How do you grip a helical surface where acidic side chains sit right beside greasy ones? A binder has to cover the hydrocarbon without stranding the charges away from water. That is the problem an antibody Fv faces on subunit IIA of a Faecalibacterium PTS lactose/cellobiose transporter. The structures here, and the direction of every binding change, are computed predictions that no measurement has confirmed.

Target: MAEEKKIDLEEMSLEIITNVGTARSMYVEAVEAAKAGNFEEAHNLVAEGEKIFINGHHAHADLVNAKVGVEDLQYMFLVMHAEDQLMSAETLKIVCDQLIDLLEQNASKAN

Starting Fv: VH: QVQLVESGGVVVQPGGSLRLSCAASGFTFSSTSMHWVRQAPGKGLEWVSLILPLSGKTHYSDSVKGRFTISRDNSKNSLYLQMNSLRTEDTALYYCAKAELRPFGDLVLGAWGQGTLVTVSS VL: QSVLTQPPSASGTPGQRVTISCSGSSANIGSRFVNWYQHLPGTAPKLLIYSNRYRPSGVPDRFSGSKSGTSASLAISGLQSEDEADYYCAALDKDFRQVFGGGTKLTVL

The predicted pose of the binder on its target:
């Protein structure tokens, strides 16, 4: 039997959740800034959130390549939670980008 | 209601050993990350150790690594800290703390016990 | 010495607004949530602020948190005598460790 390094599914999943969650929080903050008319800050918050999101996305690649067996079933709900948070951040960014663009367009028309 | 009750803190000689316990109730202990945090007299809070619930993976501050061992018994809802090779600078109030995963993935110490006092003195 | 730097003390009079700073780096505050803990003498520490600015249930809205770049701040408006306590900022570190600031002793005059 080969002794292989095993990816710590629990730690990897938590790493995704924390990085991706930080990005999601920053995207929400960006829309709040845009609602207040602070469009430069809104774009900066999205850009900063994307940098942090990439950290979670890199961890996701390792998770996808993990060897999974029956003994790993206890981790699968945490892994699924990490995957849904990653998808949530991607979707939220798209929606937040569109909201910021709309708010910026409307402010430009009022000039 | 979440409760964390530490016990086992006593006066002990330098070089000695001591085991602390933390009895937990009011939450699903077997799925919860647990921590030890200490406060030396006149000092601030210092993180000591954690143990993850599923893998059992542990991490330690550099100040205690190699001397302290965190462990858990999920059947007894209990957390432990085995302290060996004790030094006078290990004198502190030791807290058991429950980690909580908050919205947006923040990991916080959401509930704490009252602490148990360890005094390392000749 | 903590990687999160707080002033060792702060003070104010009842009704005043007081702020407590927490300085870190890109490796902690710059890329991670900041939490604040209140520690009243003789009691367990208590989570006061999580995720930079949110209050757990039961924490009065006169407590607020903010974060900018590699710095965070706890503000207490309408200062009351019961707010006299030690306050710690904290951030998640590698391996899910907690890093605490050195603490700030707040005195209400």
């Amino acid at each position: 039997m080969a002794e292989e390094k095993k990816i710590d599914l629990e730690e990897m999943s938590l790493e995704i959740i924390t990085n991706v969650g930080t990005a999601r929080s920053m995207y929400v903050e960006a829309v709040e800034a845009a609602k207040a008319g602070n469009f430069e800050e809104a774009h900066n918050l999205v850009a900063e959130g994307e940098k942090i999101f990439i950290n979670g996305h890199h961890a996701h690649a390792d998770l996808v390549n993990a060897k999974v067996g029956v003994e790993d079933l206890q981790y699968m709900f945490l892994v699924m939670h990490a995957e849904d948070q990653l998808m949530s951040a991607e979707t939220l960014k798209i929606v937040c980008d569109q909201l910021i663009d709309l708010l910026e367009q409307n402010a430009s028309k009022a000039n | 209601q979440v409760q964390l009750v530490e016990s086992g803190g006593v006066v002990v000689q330098p070089g000695g050993s001591l085991r602390l316990s933390c009895a937990a109730s009011g939450f699903t202990f077997s799925s919860t990350s647990m921590h030890w945090v200490r406060q030396a007299p006149g000092k601030g809070l210092e993180w000591v150790s954690l143990i993850l619930p599923l893998s059992g993976k542990t991490h330690y501050s550099d100040s205690v690594k190699g001397r302290f061992t965190i462990s858990r018994d999920n059947s007894k809802n209990s957390l432990y800290l085995q302290m060996n090779s004790l030094r006078t600078e290990d004198t502190a109030l030791y807290y058991c703390a429950k980690a909580e995963l908050r919205p947006f993935g923040d990991l916080v110490l959401g509930a704490w016990g009252q602490g148990t006092l360890v005094t390392v003195s000749s | 010495q903590s990687v999160l730097t707080q002033p060792p003390s702060a003070s104010g009079t009842p009704g005043q607004r007081v702020t407590i700073s927490c300085s870190g780096s890109s490796a902690n505050i710059g890329s991670r949530f900041v939490n604040w803990y209140q520690h009243l003498p003789g009691t367990a520490p208590k989570l006061l602020i999580y995720s930079n600015r949110y209050r757990p249930s039961g924490v009065p809205d006169r407590f607020s948190g903010s974060k900018s770049g590699t710095s965070a701040s706890l503000a207490i408006s309408g200062l009351q005598s019961e707010d006299e306590a030690d306050y710690y900022c904290a951030a998640l570190d590698k391996d899910f460790r907690q890093v605490f600031g050195g603490g700030t002793k707040l005195t209400v005059l």

Numbering runs sequentially along each chain, not by an antibody scheme. Each mutant is compared with the parent, meaning the best design so far.

Q: What happens with heavy-chain phenylalanine 104 to tyrosine, plus light-chain glycine 30 to asparagine and serine 31 to glutamate?

A: The mutant is computed to be neutral. In CDR-H3, Phe104 lies across target Gly21, Arg24, Ser25 and Val28, while tyrosine keeps only Arg24. In CDR-L1, Asn30 gains a hydrogen bond to target Glu48 and Glu31 rests against target Ile52. Gains and losses may cancel, and the parent stays.

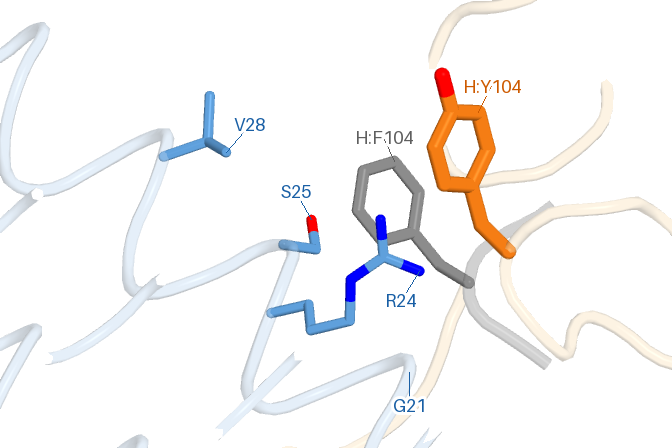
Heavy-chain phenylalanine 104 to tyrosine near target Arg24 and Val28, with the old side chain gray, the new one orange and target residues blue. These views use one predicted model apiece and draw its polar contacts as dashes; the text counts only contacts that most of the models share.

Q: What about heavy-chain histidine 59 to arginine, with light-chain leucine 92 to glutamine and phenylalanine 96 to tyrosine?

A: This set is computed to be unfavorable. Heavy-chain Arg59 turns a hydrogen bond with target Glu11 into a salt bridge, but light-chain Gln92 only grazes target Thr18, which leucine covered. Light-chain Tyr96 bonds to the Glu11 backbone and keeps target Leu14, yet loses packing on Glu11 and Glu15. The polar gains perhaps fail to repay the lost packing.

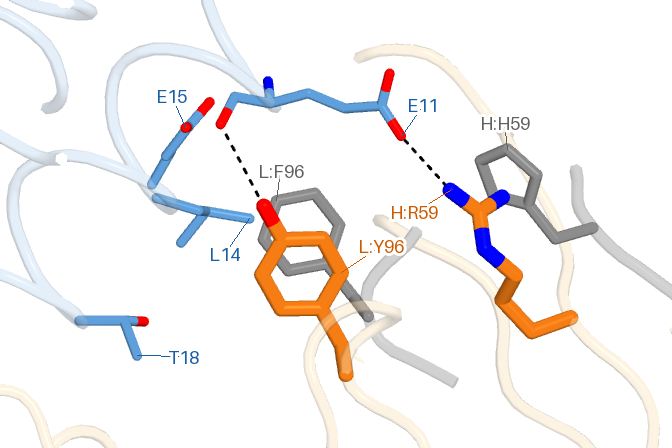
Light-chain phenylalanine 96 to tyrosine and heavy-chain histidine 59 to arginine, with target Glu11, Leu14 and Glu15.

Q: How do heavy-chain histidine 59 to glutamine and phenylalanine 104 to tyrosine fare alongside light-chain phenylalanine 33 to tyrosine?

A: Together they are computed to be unfavorable. Heavy-chain Gln59 loses the hydrogen bond to target Glu11, and Tyr104 again retains only target Arg24. Light-chain Tyr33 preserves its packing and adds a bond to the target Gly21 backbone. The heavy-chain losses are plausible causes, though neither is isolated.

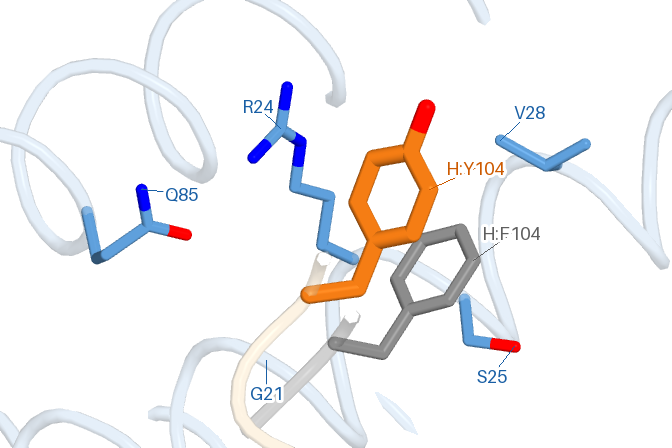
Heavy-chain phenylalanine 104 to tyrosine, with target Gly21, Arg24, Ser25 and Val28.

Q: What does light-chain serine 31 to arginine do alone?

A: It is computed to be neutral. Serine only brushes target Thr22 and Ile52, whereas arginine packs against Ile52 and hydrogen-bonds to target Asn19. Ordering such a flexible side chain may cost as much as these contacts return.

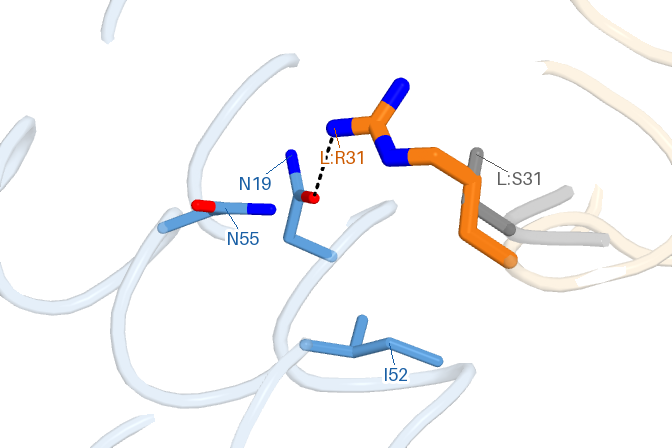
Light-chain serine 31 to arginine, with target Asn19 and Ile52.

Q: And heavy-chain serine 55 to arginine and phenylalanine 104 to threonine, with light-chain arginine 53 to tyrosine?

A: The computed effect is again neutral. In CDR-H2, Arg55 trades serine's hydrogen bonds with target Glu10 for a salt bridge to target Asp72 and contact with Tyr75. Heavy-chain Thr104 gives up the ring's packing, and light-chain Tyr53 loosens contact with target Glu29. The new salt bridge may offset the losses.

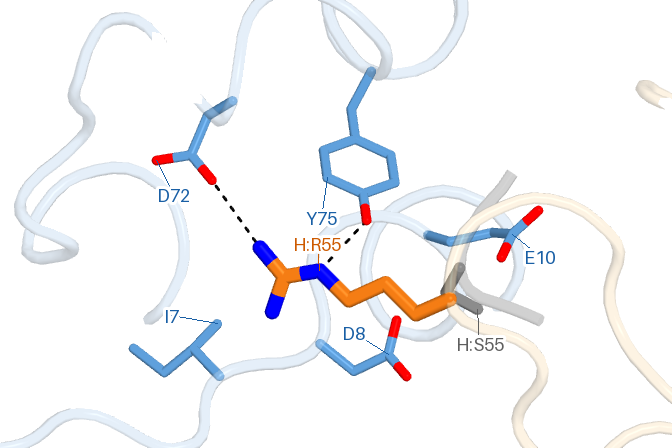
Heavy-chain serine 55 to arginine, with target Glu10, Asp72 and Tyr75.

Q: What comes of heavy-chain phenylalanine 104 to serine by itself?

A: The substitution is computed to be favorable, and this mutant becomes the parent. The ring's packing from target Gly21 to Val28 disappears, replaced by a hydrogen bond from the binder backbone to target Arg24. A small residue may let the loop settle differently, but contacts alone explain this poorly.

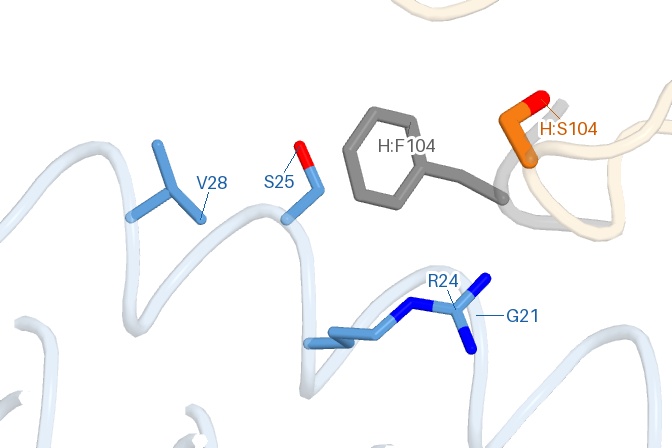
Heavy-chain phenylalanine 104 to serine, with target Gly21, Arg24, Ser25 and Val28.

Q: How does heavy-chain leucine 52 to isoleucine fare?

A: It is computed to be unfavorable. Both isomers lie against target Glu10 and Glu11, but nearby heavy-chain Ser55 loses its packing on Glu10 and gains a bond to target Asp8. Branching closer to the backbone may nudge CDR-H2 out of its fit.

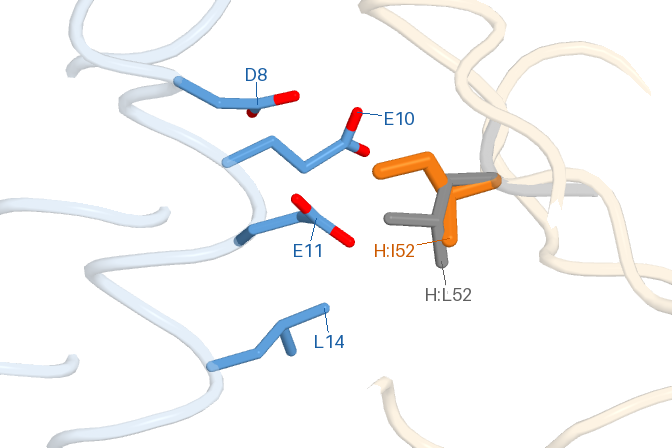
Heavy-chain leucine 52 to isoleucine, with target Asp8, Glu10 and Glu11.

Q: What about heavy-chain glycine 105 to leucine?

A: This mutant is computed to be neutral. Glycine hardly reaches the target, while leucine meets target Ile17, Gly21, Arg24 and Gln85. The extra contact brings no predicted gain, possibly because the loop also benefits from glycine's backbone freedom.

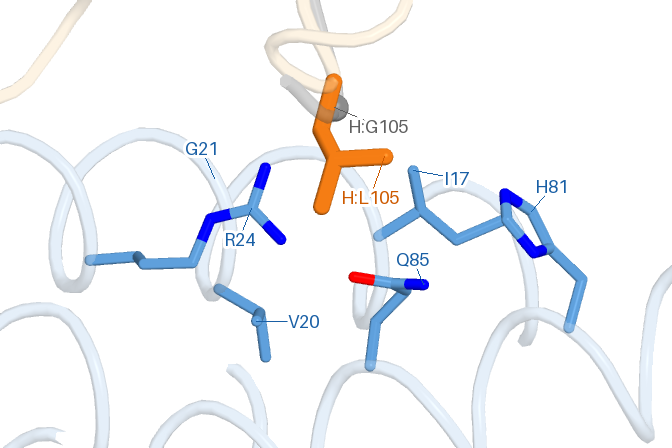
Heavy-chain glycine 105 to leucine, with target Ile17, Gly21, Arg24 and Gln85.

Q: What follows from light-chain phenylalanine 96 to arginine?

A: The swap is computed to be neutral. In CDR-L3, the ring covers target Glu11, Leu14 and Glu15. Arginine keeps Leu14 and forms salt bridges with both glutamates, while light-chain Leu92 slips off target Thr18. Charge pairing seems to stand in for the lost packing.

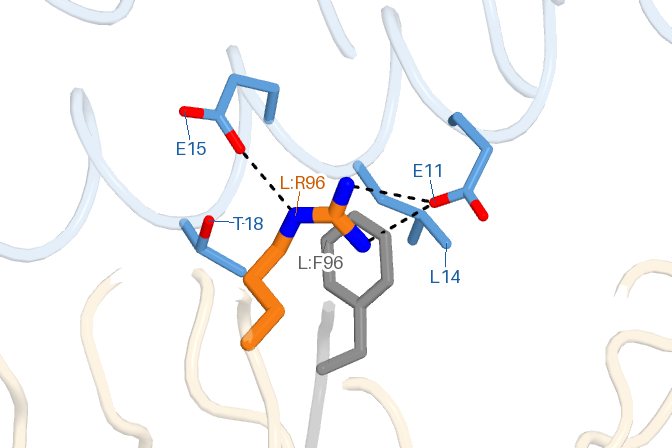
Light-chain phenylalanine 96 to arginine, with target Glu11, Leu14 and Glu15.

Q: What if the heavy chain takes proline 53 to phenylalanine, lysine 57 to arginine and serine 104 to arginine?

A: The combination is computed to be neutral. Phe53 touches target Glu10 as proline did, and Arg57 extends lysine's salt bridge with target Glu11 to Asp8. Arg104 loses the backbone bond to target Arg24, which may cancel any benefit.

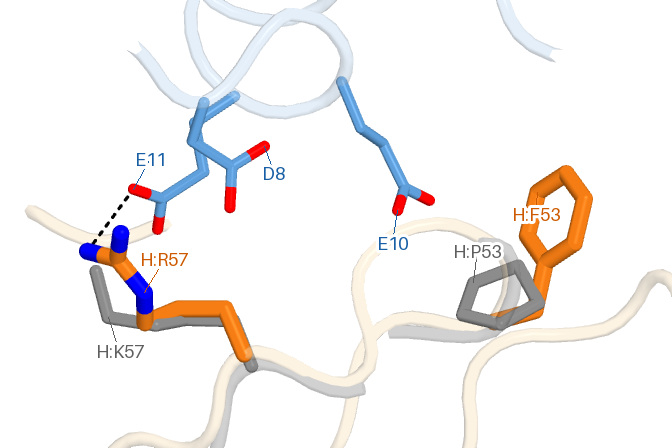
Heavy-chain lysine 57 to arginine and proline 53 to phenylalanine, with target Asp8, Glu10 and Glu11.

Q: How does light-chain phenylalanine 33 to histidine perform?

A: It is computed to be favorable and is carried forward. Phenylalanine simply packs against target Gly21, Thr22 and Ser25. Histidine still covers the first two and hydrogen-bonds to Ser25 and the Gly21 backbone, so a compact polar ring appears to suit these small residues. Heavy-chain Lys57 also picks up a salt bridge to target Asp8.

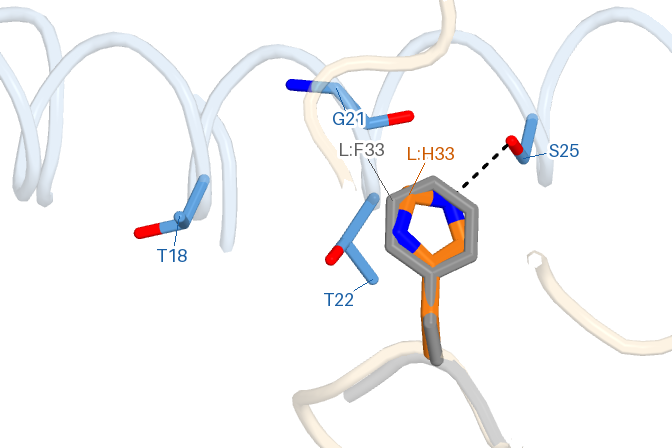
Light-chain phenylalanine 33 to histidine, with target Gly21, Thr22 and Ser25.

Q: What does light-chain phenylalanine 96 to tyrosine do on its own?

A: The change is computed to be unfavorable. Tyrosine keeps packing on target Glu11 and Leu14, and adds hydrogen bonds to Glu15 and to the backbone of both glutamates. It loses packing on Glu15, though. Its hydroxyl may be costly to pull from water, without arginine's charge pairing to compensate.

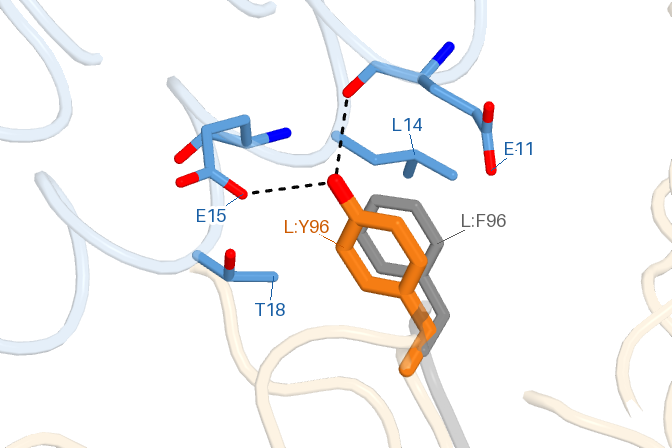
Light-chain phenylalanine 96 to tyrosine, with target Glu11, Leu14 and Glu15.

Q: What about heavy-chain proline 53 to lysine, leucine 101 to glutamate and serine 104 to phenylalanine?

A: The trio is computed to be favorable, giving a new parent. Glu101 leaves leucine's contact with target Ile17 to pack against and hydrogen-bond with target His81. Ser104 hardly touches the target in the outgoing parent, and the restored ring covers Arg24, Ser25 and Val28. Lys53 makes only glancing contact, while heavy-chain Leu54 gains target Leu78. No substitution can claim the credit alone, especially as serine earlier outperformed this ring.

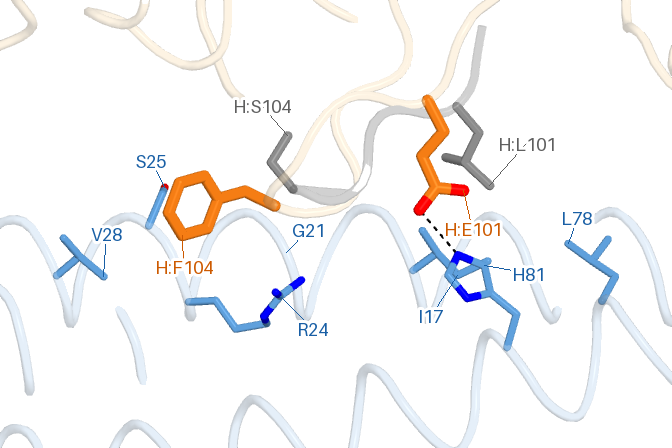
Heavy-chain serine 104 to phenylalanine and leucine 101 to glutamate, with target Ile17, Arg24, Val28 and His81.

Q: What happens with heavy-chain lysine 57 to arginine alone?

A: It is computed to be neutral. Both side chains form salt bridges with target Asp8 and Glu11, suggesting that either long cation serves here.

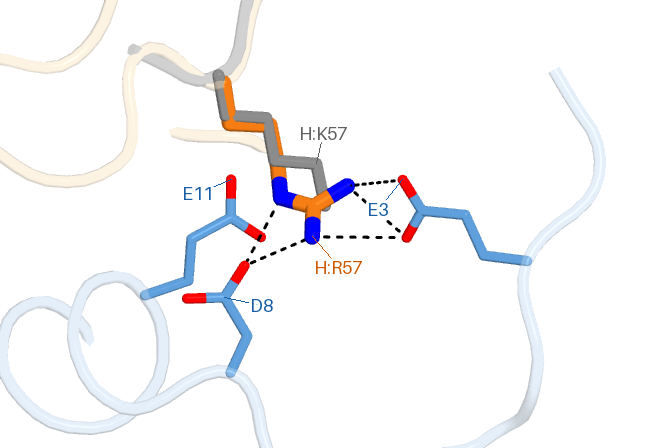
Heavy-chain lysine 57 to arginine, with target Asp8 and Glu11.

Q: How about heavy-chain leucine 54 to proline and glycine 56 to valine, with light-chain arginine 53 to histidine?

A: This mutant is computed to be strongly unfavorable. Heavy-chain Leu54 bonds to target Glu10 through its backbone and covers target Tyr75 and Leu78. Proline, which has no backbone NH, keeps none of this, and heavy-chain Ser55 loses its Glu10 bonds too. Heavy-chain Val56 reaches target Gln74 and Tyr75, and light-chain 53 remains marginal. Disruption of CDR-H2 is the likely cause.

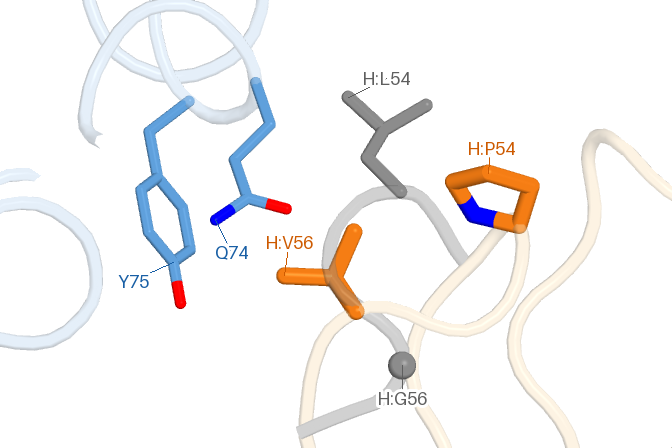
Heavy-chain leucine 54 to proline and glycine 56 to valine near target Gln74 and Tyr75, with the old binder overlaid on the new pose.

Q: What results from heavy-chain lysine 57 to arginine and glycine 105 to aspartate, plus light-chain phenylalanine 96 to leucine?

A: These are computed to be strongly unfavorable. Light-chain Leu96 keeps target Glu11 but abandons Leu14 and Glu15. Heavy-chain Arg57 pairs only with target Asp8, Asp105 merely brushes target Ile17, and neighboring Phe104 loses target Ser25 and Val28. Since Arg57 alone is neutral, suspicion falls on the smaller side chain at 96 and the new charge at 105.

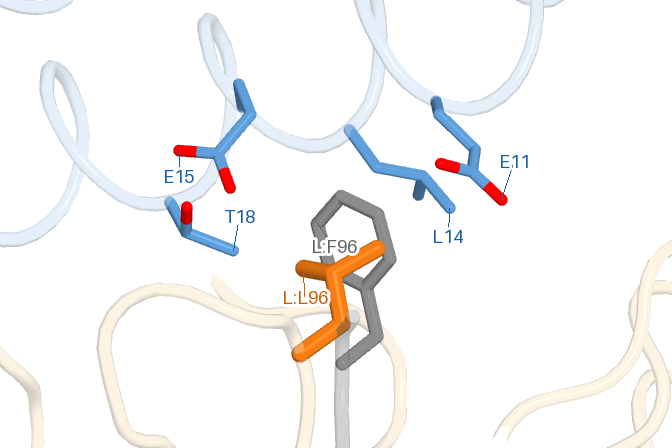
Light-chain phenylalanine 96 to leucine, with target Glu11, Leu14 and Glu15.

Q: And heavy-chain phenylalanine 104 to glycine, with light-chain arginine 32 to phenylalanine and arginine 53 to glutamate?

A: The mutant is computed to be unfavorable. Heavy-chain Gly104 forfeits packing on target Arg24, Ser25 and Val28. Light-chain Phe32 gains target Thr18, but Glu53 loses even arginine's faint contact with target Glu29 and Glu32. Lost packing and a more negative binder facing an acidic surface could both contribute.

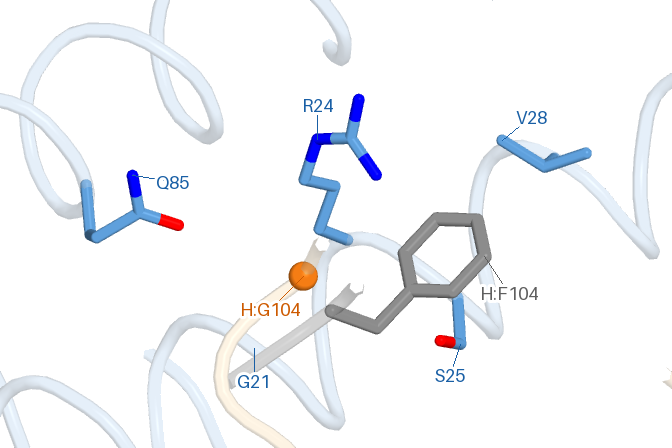
Heavy-chain phenylalanine 104 to glycine, with target Arg24, Ser25 and Val28.

The best design carries heavy-chain proline 53 to lysine and leucine 101 to glutamate, and light-chain phenylalanine 33 to histidine, with heavy-chain 104 back at phenylalanine. It is computed to be far more favorable than the start, with a confidently predicted interface.

Final Fv: VH: QVQLVESGGVVVQPGGSLRLSCAASGFTFSSTSMHWVRQAPGKGLEWVSLILKLSGKTHYSDSVKGRFTISRDNSKNSLYLQMNSLRTEDTALYYCAKAEERPFGDLVLGAWGQGTLVTVSS VL: QSVLTQPPSASGTPGQRVTISCSGSSANIGSRHVNWYQHLPGTAPKLLIYSNRYRPSGVPDRFSGSKSGTSASLAISGLQSEDEADYYCAALDKDFRQVFGGGTKLTVL

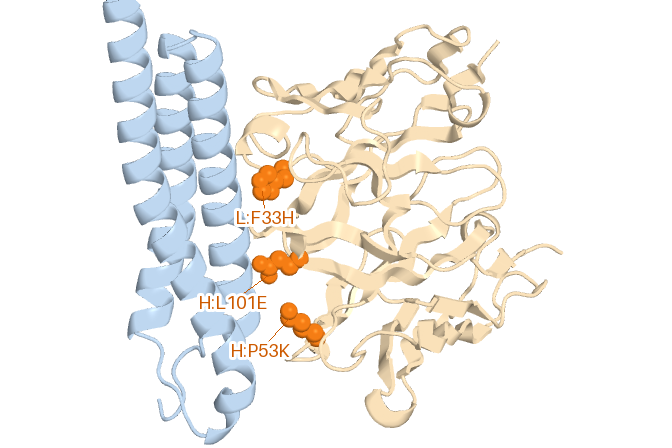
The final complex, with the target pale blue, the binder pale orange and side chains that differ from the start as orange spheres.

So what does this target want? At its acidic patch, the predictions favor heavy-chain Leu52, Leu54 and Ser55 around target Glu10, a long cation at heavy-chain 57 for target Asp8 and Glu11, and heavy-chain His59 bonding to Glu11. Light-chain 96 suits phenylalanine or arginine over target Leu14 and its nearby glutamates, while light-chain Leu92 and heavy-chain Leu107 cover target Thr18.

Farther along the helix, the predictions favor a small polar ring at light-chain 33, beside target Ser25. Heavy-chain Glu101 against target His81 belongs to a favorable combination, and heavy-chain 104 takes serine or phenylalanine depending on context. They argue against isoleucine at heavy-chain 52 and tyrosine at light-chain 96. From combined substitutions only, they also caution against proline or valine in the CDR-H2 turn, aspartate at heavy-chain 105 and leucine at light-chain 96. Extra contacts alone do not guarantee better predicted binding.